The target is a bacterial ferritin-like domain-containing protein.

Target sequence: MSLSNLQDLYVDELKDLYNAEHQILKALPKMAKAATAPQLKDAFNHHLEETERQVERLEQIFHDLGKTPRGKKCIGMEGLIEEGKELLKEDAEPSVKDAGLISAAQRVEHYEMAAYGTVRTYAQILGYEEQARALQETLNEEGETDHKLTELAQGSINTKAQAEEGDAEQEDMEEDMGDESSMRRNQERSYSR

Starting nanobody, numbered sequentially rather than by an antibody scheme: QWQLVESGGGLVQAGGSLRLSCTASGFTVRTRLMGWYRQTAGNEREWVAFIAFVGTTFYADSVKGRFTISRDNAKNTVYLQMNSLKPEDTAVYYCAATKDEYDYGERADYYWGQGTPVTVSS

Modelled complex:
């Protein structure tokens, strides 16, 4: 393929994304099945639905351009998905496996955020305003998914760290050791809880 | 074991219509790029139409406005409605499906049907 101008690059990058999205459609059900935490399963299933809509947006763009969406395989996405598959082959505790799934998924999301941001900007430069809006909608969805995965990762890490540090009594003592001035409390009523 | 079974070809007068069917077994059509190609003697197969994952349709310029591809996922079947037929549409029509799920690349391997002949007389 000859990339002689921005239009050619725009179309080539869209074809790359189209292939990448289909690789993700194949991977997401497997990731949801492998996840243990219910909220992580829900996140993957929700993103599967979003990805189907993102494919629809790409197909409409190709229809409007008078181009078919087929192109060569997206090697970048193939590599990211393969790394995720290799992680799932490891014998790991469920919480560690969930953390690994989040890591793999966030790498996929960041690849997509870079790519969609790029093609959205190309669409703007080329004067394809409606296409740019569709690509922006997908970019926003990818960012929201990345944020959700970060929240799940931080929650999972905190829960695991809290369980490993022992009981809540020890944590309360560590917090109180730094502050003895709150004596007006609660002492009579706190024993009654 | 996979199979693609085409039907609906035949002889029709110019200006007429035909509806081709392609029923798949051994794999599901929903996750595949499904399409129609046609071939005249001594020539390479020519792309006619395909239907993509979410149901969006694409057509060769020579058939736009006259042919409609559609898919029935429950029957695992793809159709080609051919209207306003011309003698130039005379060919053997082949149903095609990508061998792998979600393989929408230009160099995808295809399953091919045996073909259904269409003859459009003047």

All structures and binding effects described here are predicted by computation, and none has been measured.

The first mutant combines V54A in CDR2 with T98D in CDR3 and is, by the model, far more likely to bind. Alanine keeps valine's contact with target E56 and adds a backbone hydrogen bond to target E59. Nearby, binder A52 and F53 also engage E59, and F53 reaches target V55, suggesting that a smaller side chain lets the loop settle closer. D98 forms a salt bridge with target R70, where threonine had no steady partner. Either change could account for the gain, and both enter the working design.

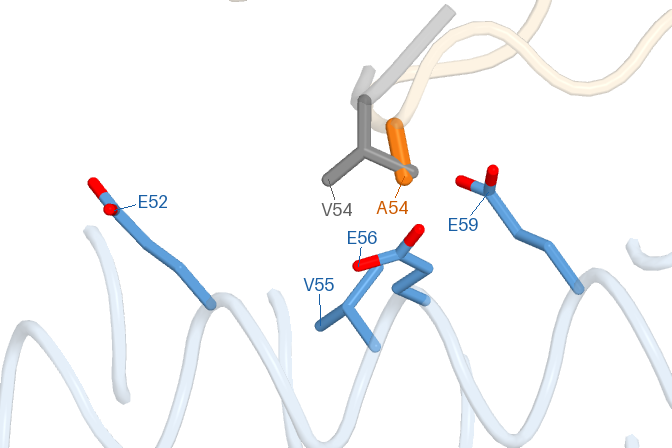
V54A is shown with the old side chain in gray, the new one in orange, and target E52, V55, E56 and E59 in blue. The close-ups each come from a single predicted structure, whose polar contacts are dashed; a bond that most other predictions lack is treated as absent in the text.

Pairing T56R in CDR2 with G105Y in CDR3 makes predicted binding far less likely. Threonine hydrogen-bonds to target E59, whereas the longer arginine bonds to target Q60. Tyrosine loses the backbone hydrogen bond that glycine makes to target R70. The binder shifts, and its F53 and Y102 lose contacts with the target helices. The effects of the two changes cannot be separated.

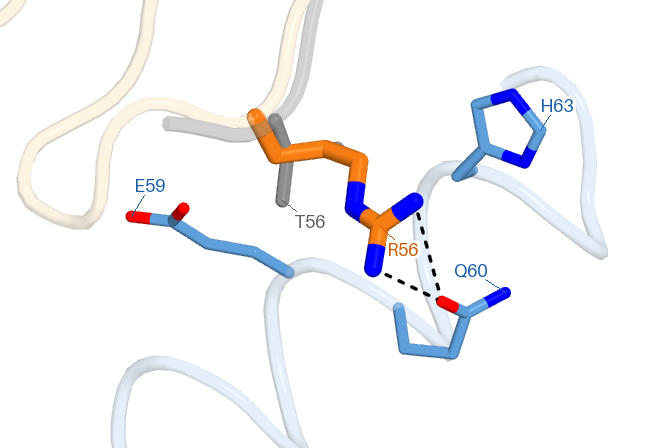
T56R is shown beside target E59, Q60 and H63.

With E101Q in CDR3, the model finds binding about as likely as before. Glutamate has no steady contact, and glutamine only grazes target H22, so this charge seems to matter little. Binder Y104 gains contact with target R70 while binder Y102 leaves target L25. The working design keeps E101.

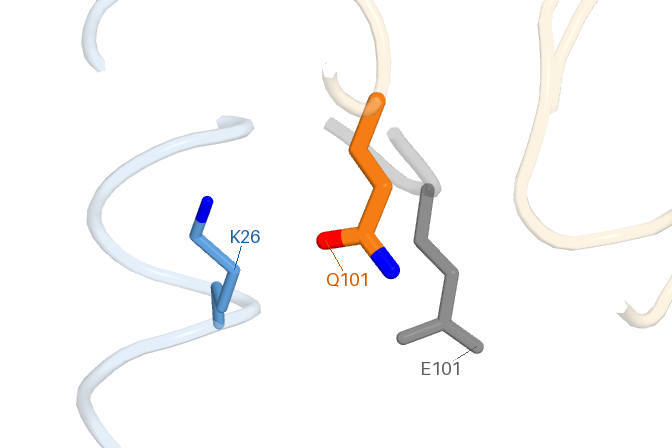
E101Q appears with target K26.

The G105W mutant is less likely to bind, according to the model. The backbone hydrogen bond to target R70 gives way to glancing contacts with the target loop from R70 to K72. Glycine probably permits a close approach or backbone shape that a bulky aromatic residue cannot match.

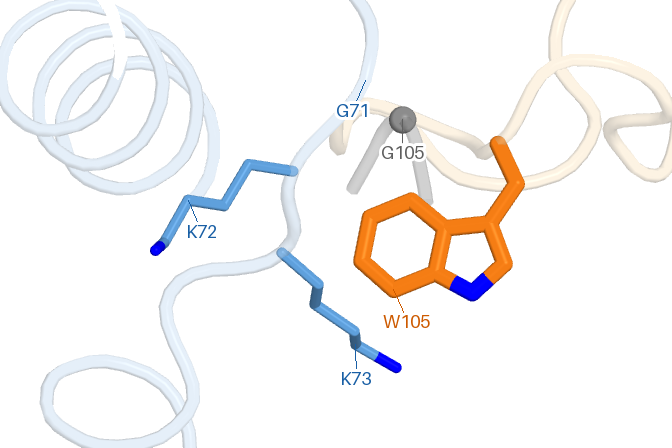
G105W is shown near target G71, K72 and K73, with the old binder laid onto the new pose.

T56N sharply lowers the predicted likelihood of binding. Asparagine still hydrogen-bonds to target E59 and adds a backbone bond, but it no longer lies against target H63. Hydrogen bonding alone appears insufficient here, and threonine's branched shape may supply a fit that asparagine lacks.

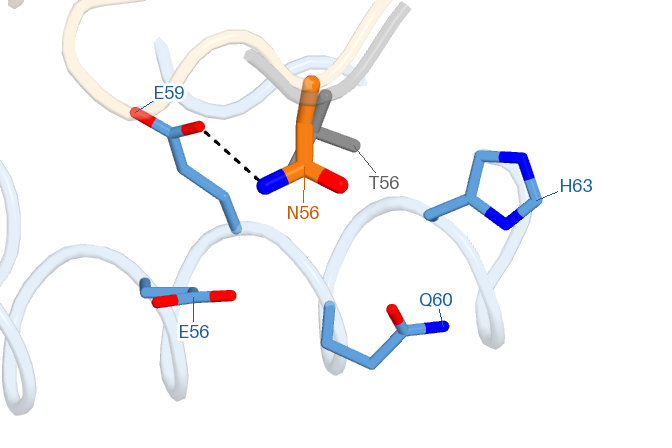
T56N is drawn among target E56, E59, Q60 and H63.

A108Y in CDR3 leaves the modelled chance of binding essentially unchanged. Tyrosine rests against target R70, which alanine only brushes, and binder Y104 gains a backbone hydrogen bond with target G71. Meanwhile, binder F58 loses target K67. The added contacts bring no clear benefit, and the change is not kept.

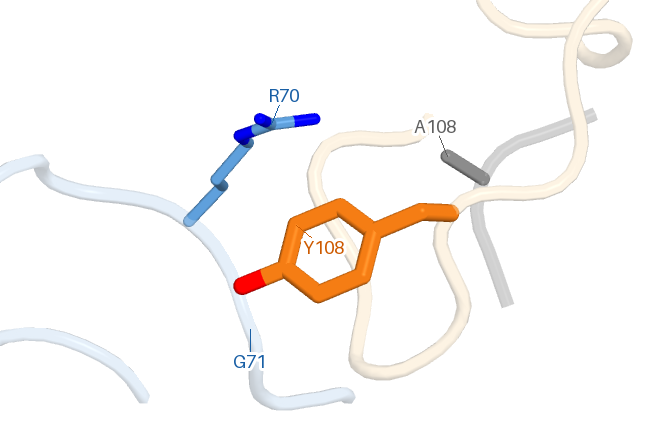
A108Y is shown next to target R70 and G71.

Together, T56I and E101K give a mutant that the model considers less likely to bind. Isoleucine is branched like threonine and preserves contact with target E59 and H63, but it has no hydroxyl to bond with E59. Lysine makes only a faint new contact with target N19. The missing hydrogen bond is a plausible cause, although an effect of the charge reversal cannot be excluded.

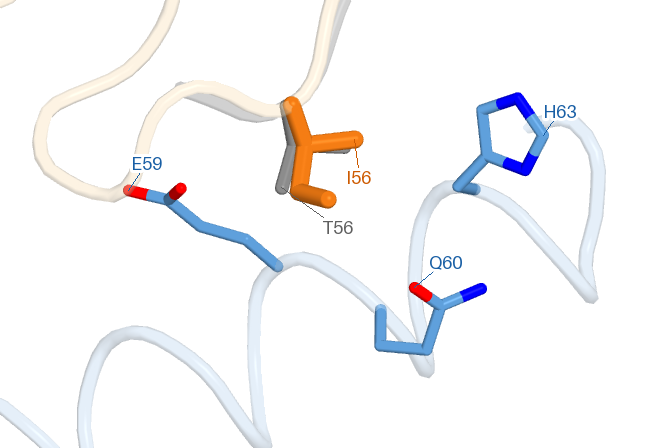
T56I appears alongside target E59, Q60 and H63.

T31R in CDR1 makes the nanobody more likely to bind, by the model. Threonine has no steady contact, whereas the long, positively charged arginine forms a salt bridge with target E52. An unused position thus gains a complementary partner at no apparent cost elsewhere. R31 joins A54 and D98 in the working design.

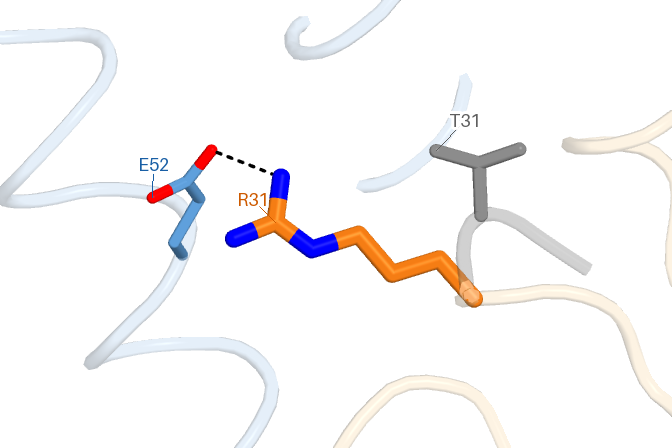
T31R is shown with target E52.

The A54R mutant is predicted to be far less likely to bind. Arginine forms a salt bridge with target E52 but gives up alanine's contact with target E56 and its backbone bond to target E59. Binder F53 also loses its bond to E59, and binder T56 and L33 part from target H63 and R70, respectively. A large side chain seems to disturb the seating of CDR2, which a salt bridge does not repay.

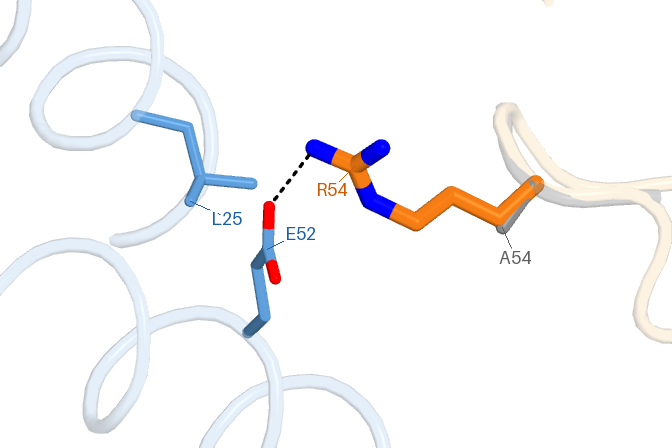
A54R is drawn with target L25 and E52, with the old binder laid onto the new pose.

After T56E, binding is less likely in the model. Glutamate stays against target E59 and H63 and hydrogen-bonds to H63, but threonine's side-chain bond to E59 is replaced by a backbone one. Losing the hydroxyl and placing a negative charge beside E59 may both contribute.

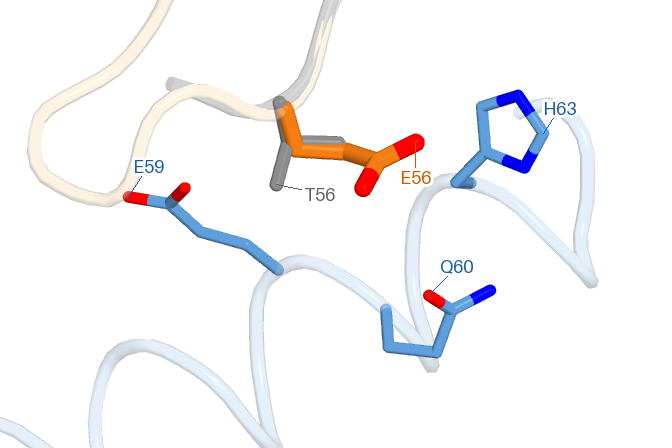
T56E is shown among target E59, Q60 and H63.

R31G reduces the computed likelihood of binding. The salt bridge with target E52 disappears, and glycine makes no steady contact in its place. This supports the inference that the charge pair is what makes arginine useful here.

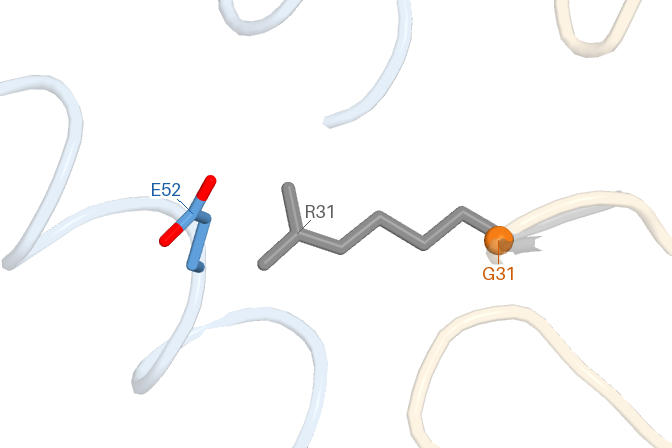
R31G appears beside target E52.

Combining F58K in CDR2 with G105Y leaves the nanobody far less likely to bind, by the model. In the working design, F58 lies across target F62, H63, K67, T68 and P69, while binder G105 bonds to target R70. The mutant cannot be placed reliably on the target, so there are no new contacts to interpret, and neither change can be singled out.

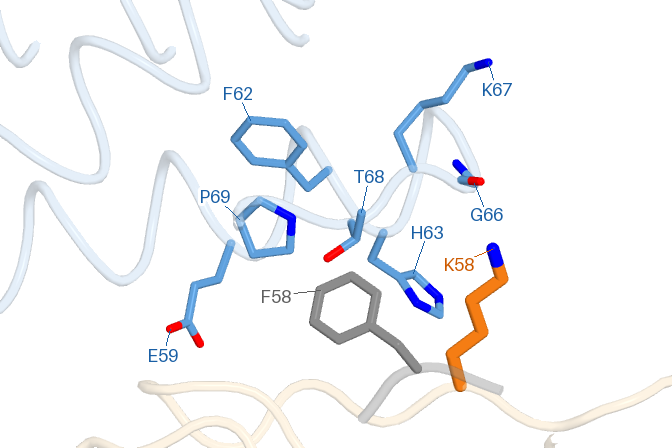
F58K is shown with target residues including F62, H63, K67, T68 and P69.

The CDR3 mutant Y104Q is about as likely to bind as the working design, the model predicts. Tyrosine's contacts with target Y18 and H22 give way to light brushes with target N19 and R70. The ring seems dispensable despite its place in the interface, which the contacts alone do not explain. Y104 stays.

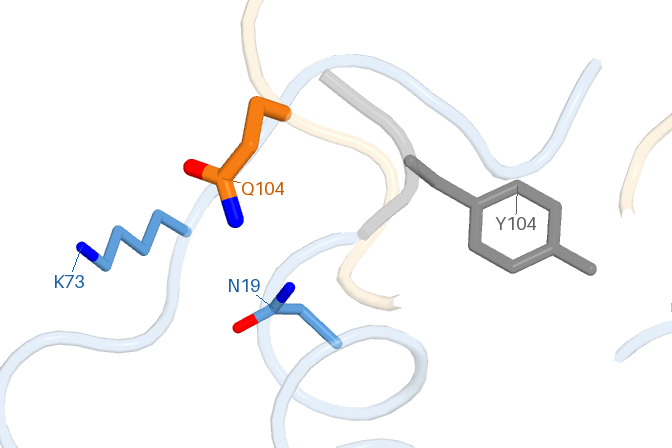
Y104Q is shown near target N19 and K73, with the old binder laid onto the new pose.

With R31E and the CDR2 change A52G, predicted binding becomes far less likely. Glutamate cannot form arginine's salt bridge with target E52 and instead makes a backbone bond to target H22. Glycine retains little of alanine's contact with target E59, and binder F53 trades target L25 and E52 for Y18. Charge repulsion and a looser loop are both possible causes.

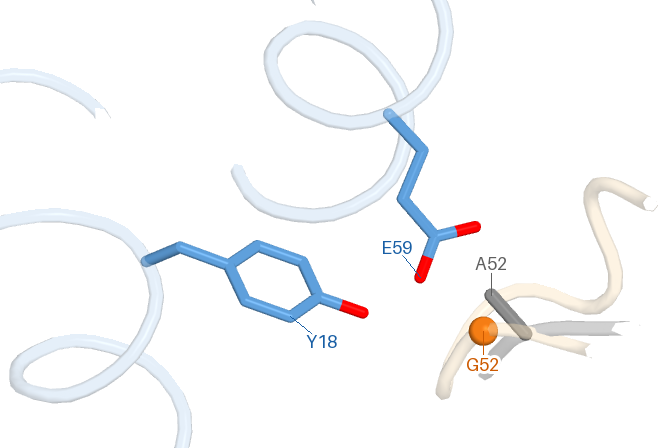
A52G is drawn with target Y18 and E59.

F58N on its own is far less likely to bind in the model. The small, polar asparagine only skims target H63 and K67, abandoning F62, T68 and P69. The binder's framework residue W47 also loses target T68. A broad nonpolar ring appears important for covering this junction of helix and loop.

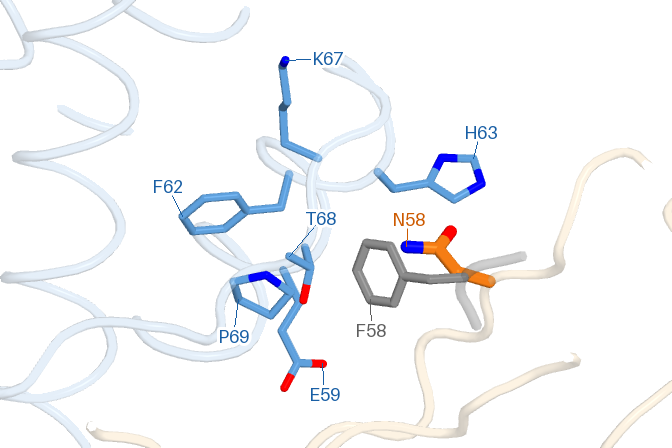
F58N is shown against target E59, F62, H63, K67, T68 and P69.

A mutant carrying F53L in CDR2 and E106Y in CDR3 has a much lower predicted chance of binding. Leucine keeps the backbone bond to target E59 and contact with target H22 and V55, but it loses target L25 and E52 while gaining Y18. Tyrosine lies against target G71 and K72, where glutamate only grazed the loop. Leucine may span the helices less well than phenylalanine, though the pairing leaves the cause uncertain.

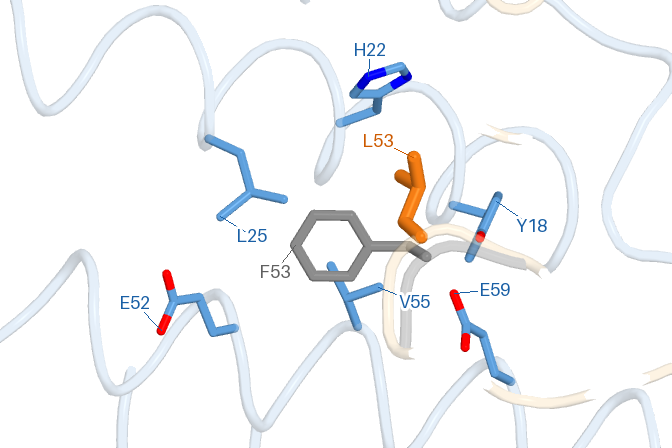
F53L is shown among target Y18, H22, L25, E52, V55 and E59.

The best design overall carries T31R, V54A and T98D. By the model, it is far more likely to bind than the starting nanobody, and its interface is predicted with confidence.

Final sequence: QWQLVESGGGLVQAGGSLRLSCTASGFTVRRRLMGWYRQTAGNEREWVAFIAFAGTTFYADSVKGRFTISRDNAKNTVYLQMNSLKPEDTAVYYCAADKDEYDYGERADYYWGQGTPVTVSS

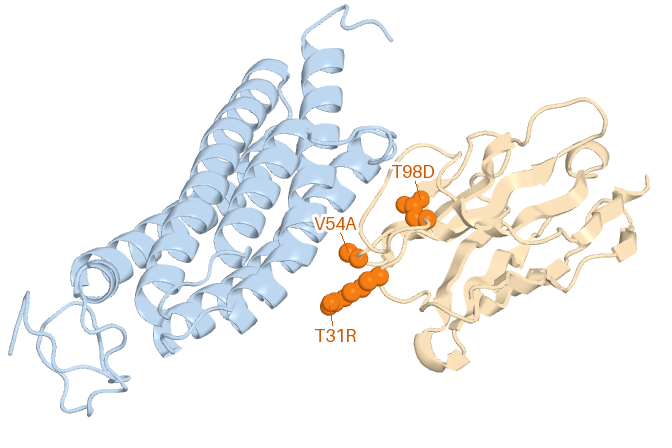
The final complex is shown with the target in pale blue, the binder in pale orange, and the side chains changed by T31R, V54A and T98D as orange spheres.

For this target, the predictions favor a CDR2 seated closely against the helix bearing target E59. That means a small residue at binder position 54, an aromatic ring at 58, and threonine at 56, where it both bonds to target E59 and touches H63. Keeping binder A52 and F53 also looks prudent, although that evidence comes from paired changes.

Around this core, the predictions favor arginine at binder position 31, opposite target E52, and glycine at 105, beside target R70. Binder D98 is retained, but its contribution is never isolated, and its salt bridge is not among the final contacts. Binder positions 101, 104 and 108 each tolerate a single change without gain. The changes to avoid are those that add bulk at 54 or 105, replace T56, strip the ring from 58, or remove the positive charge at 31.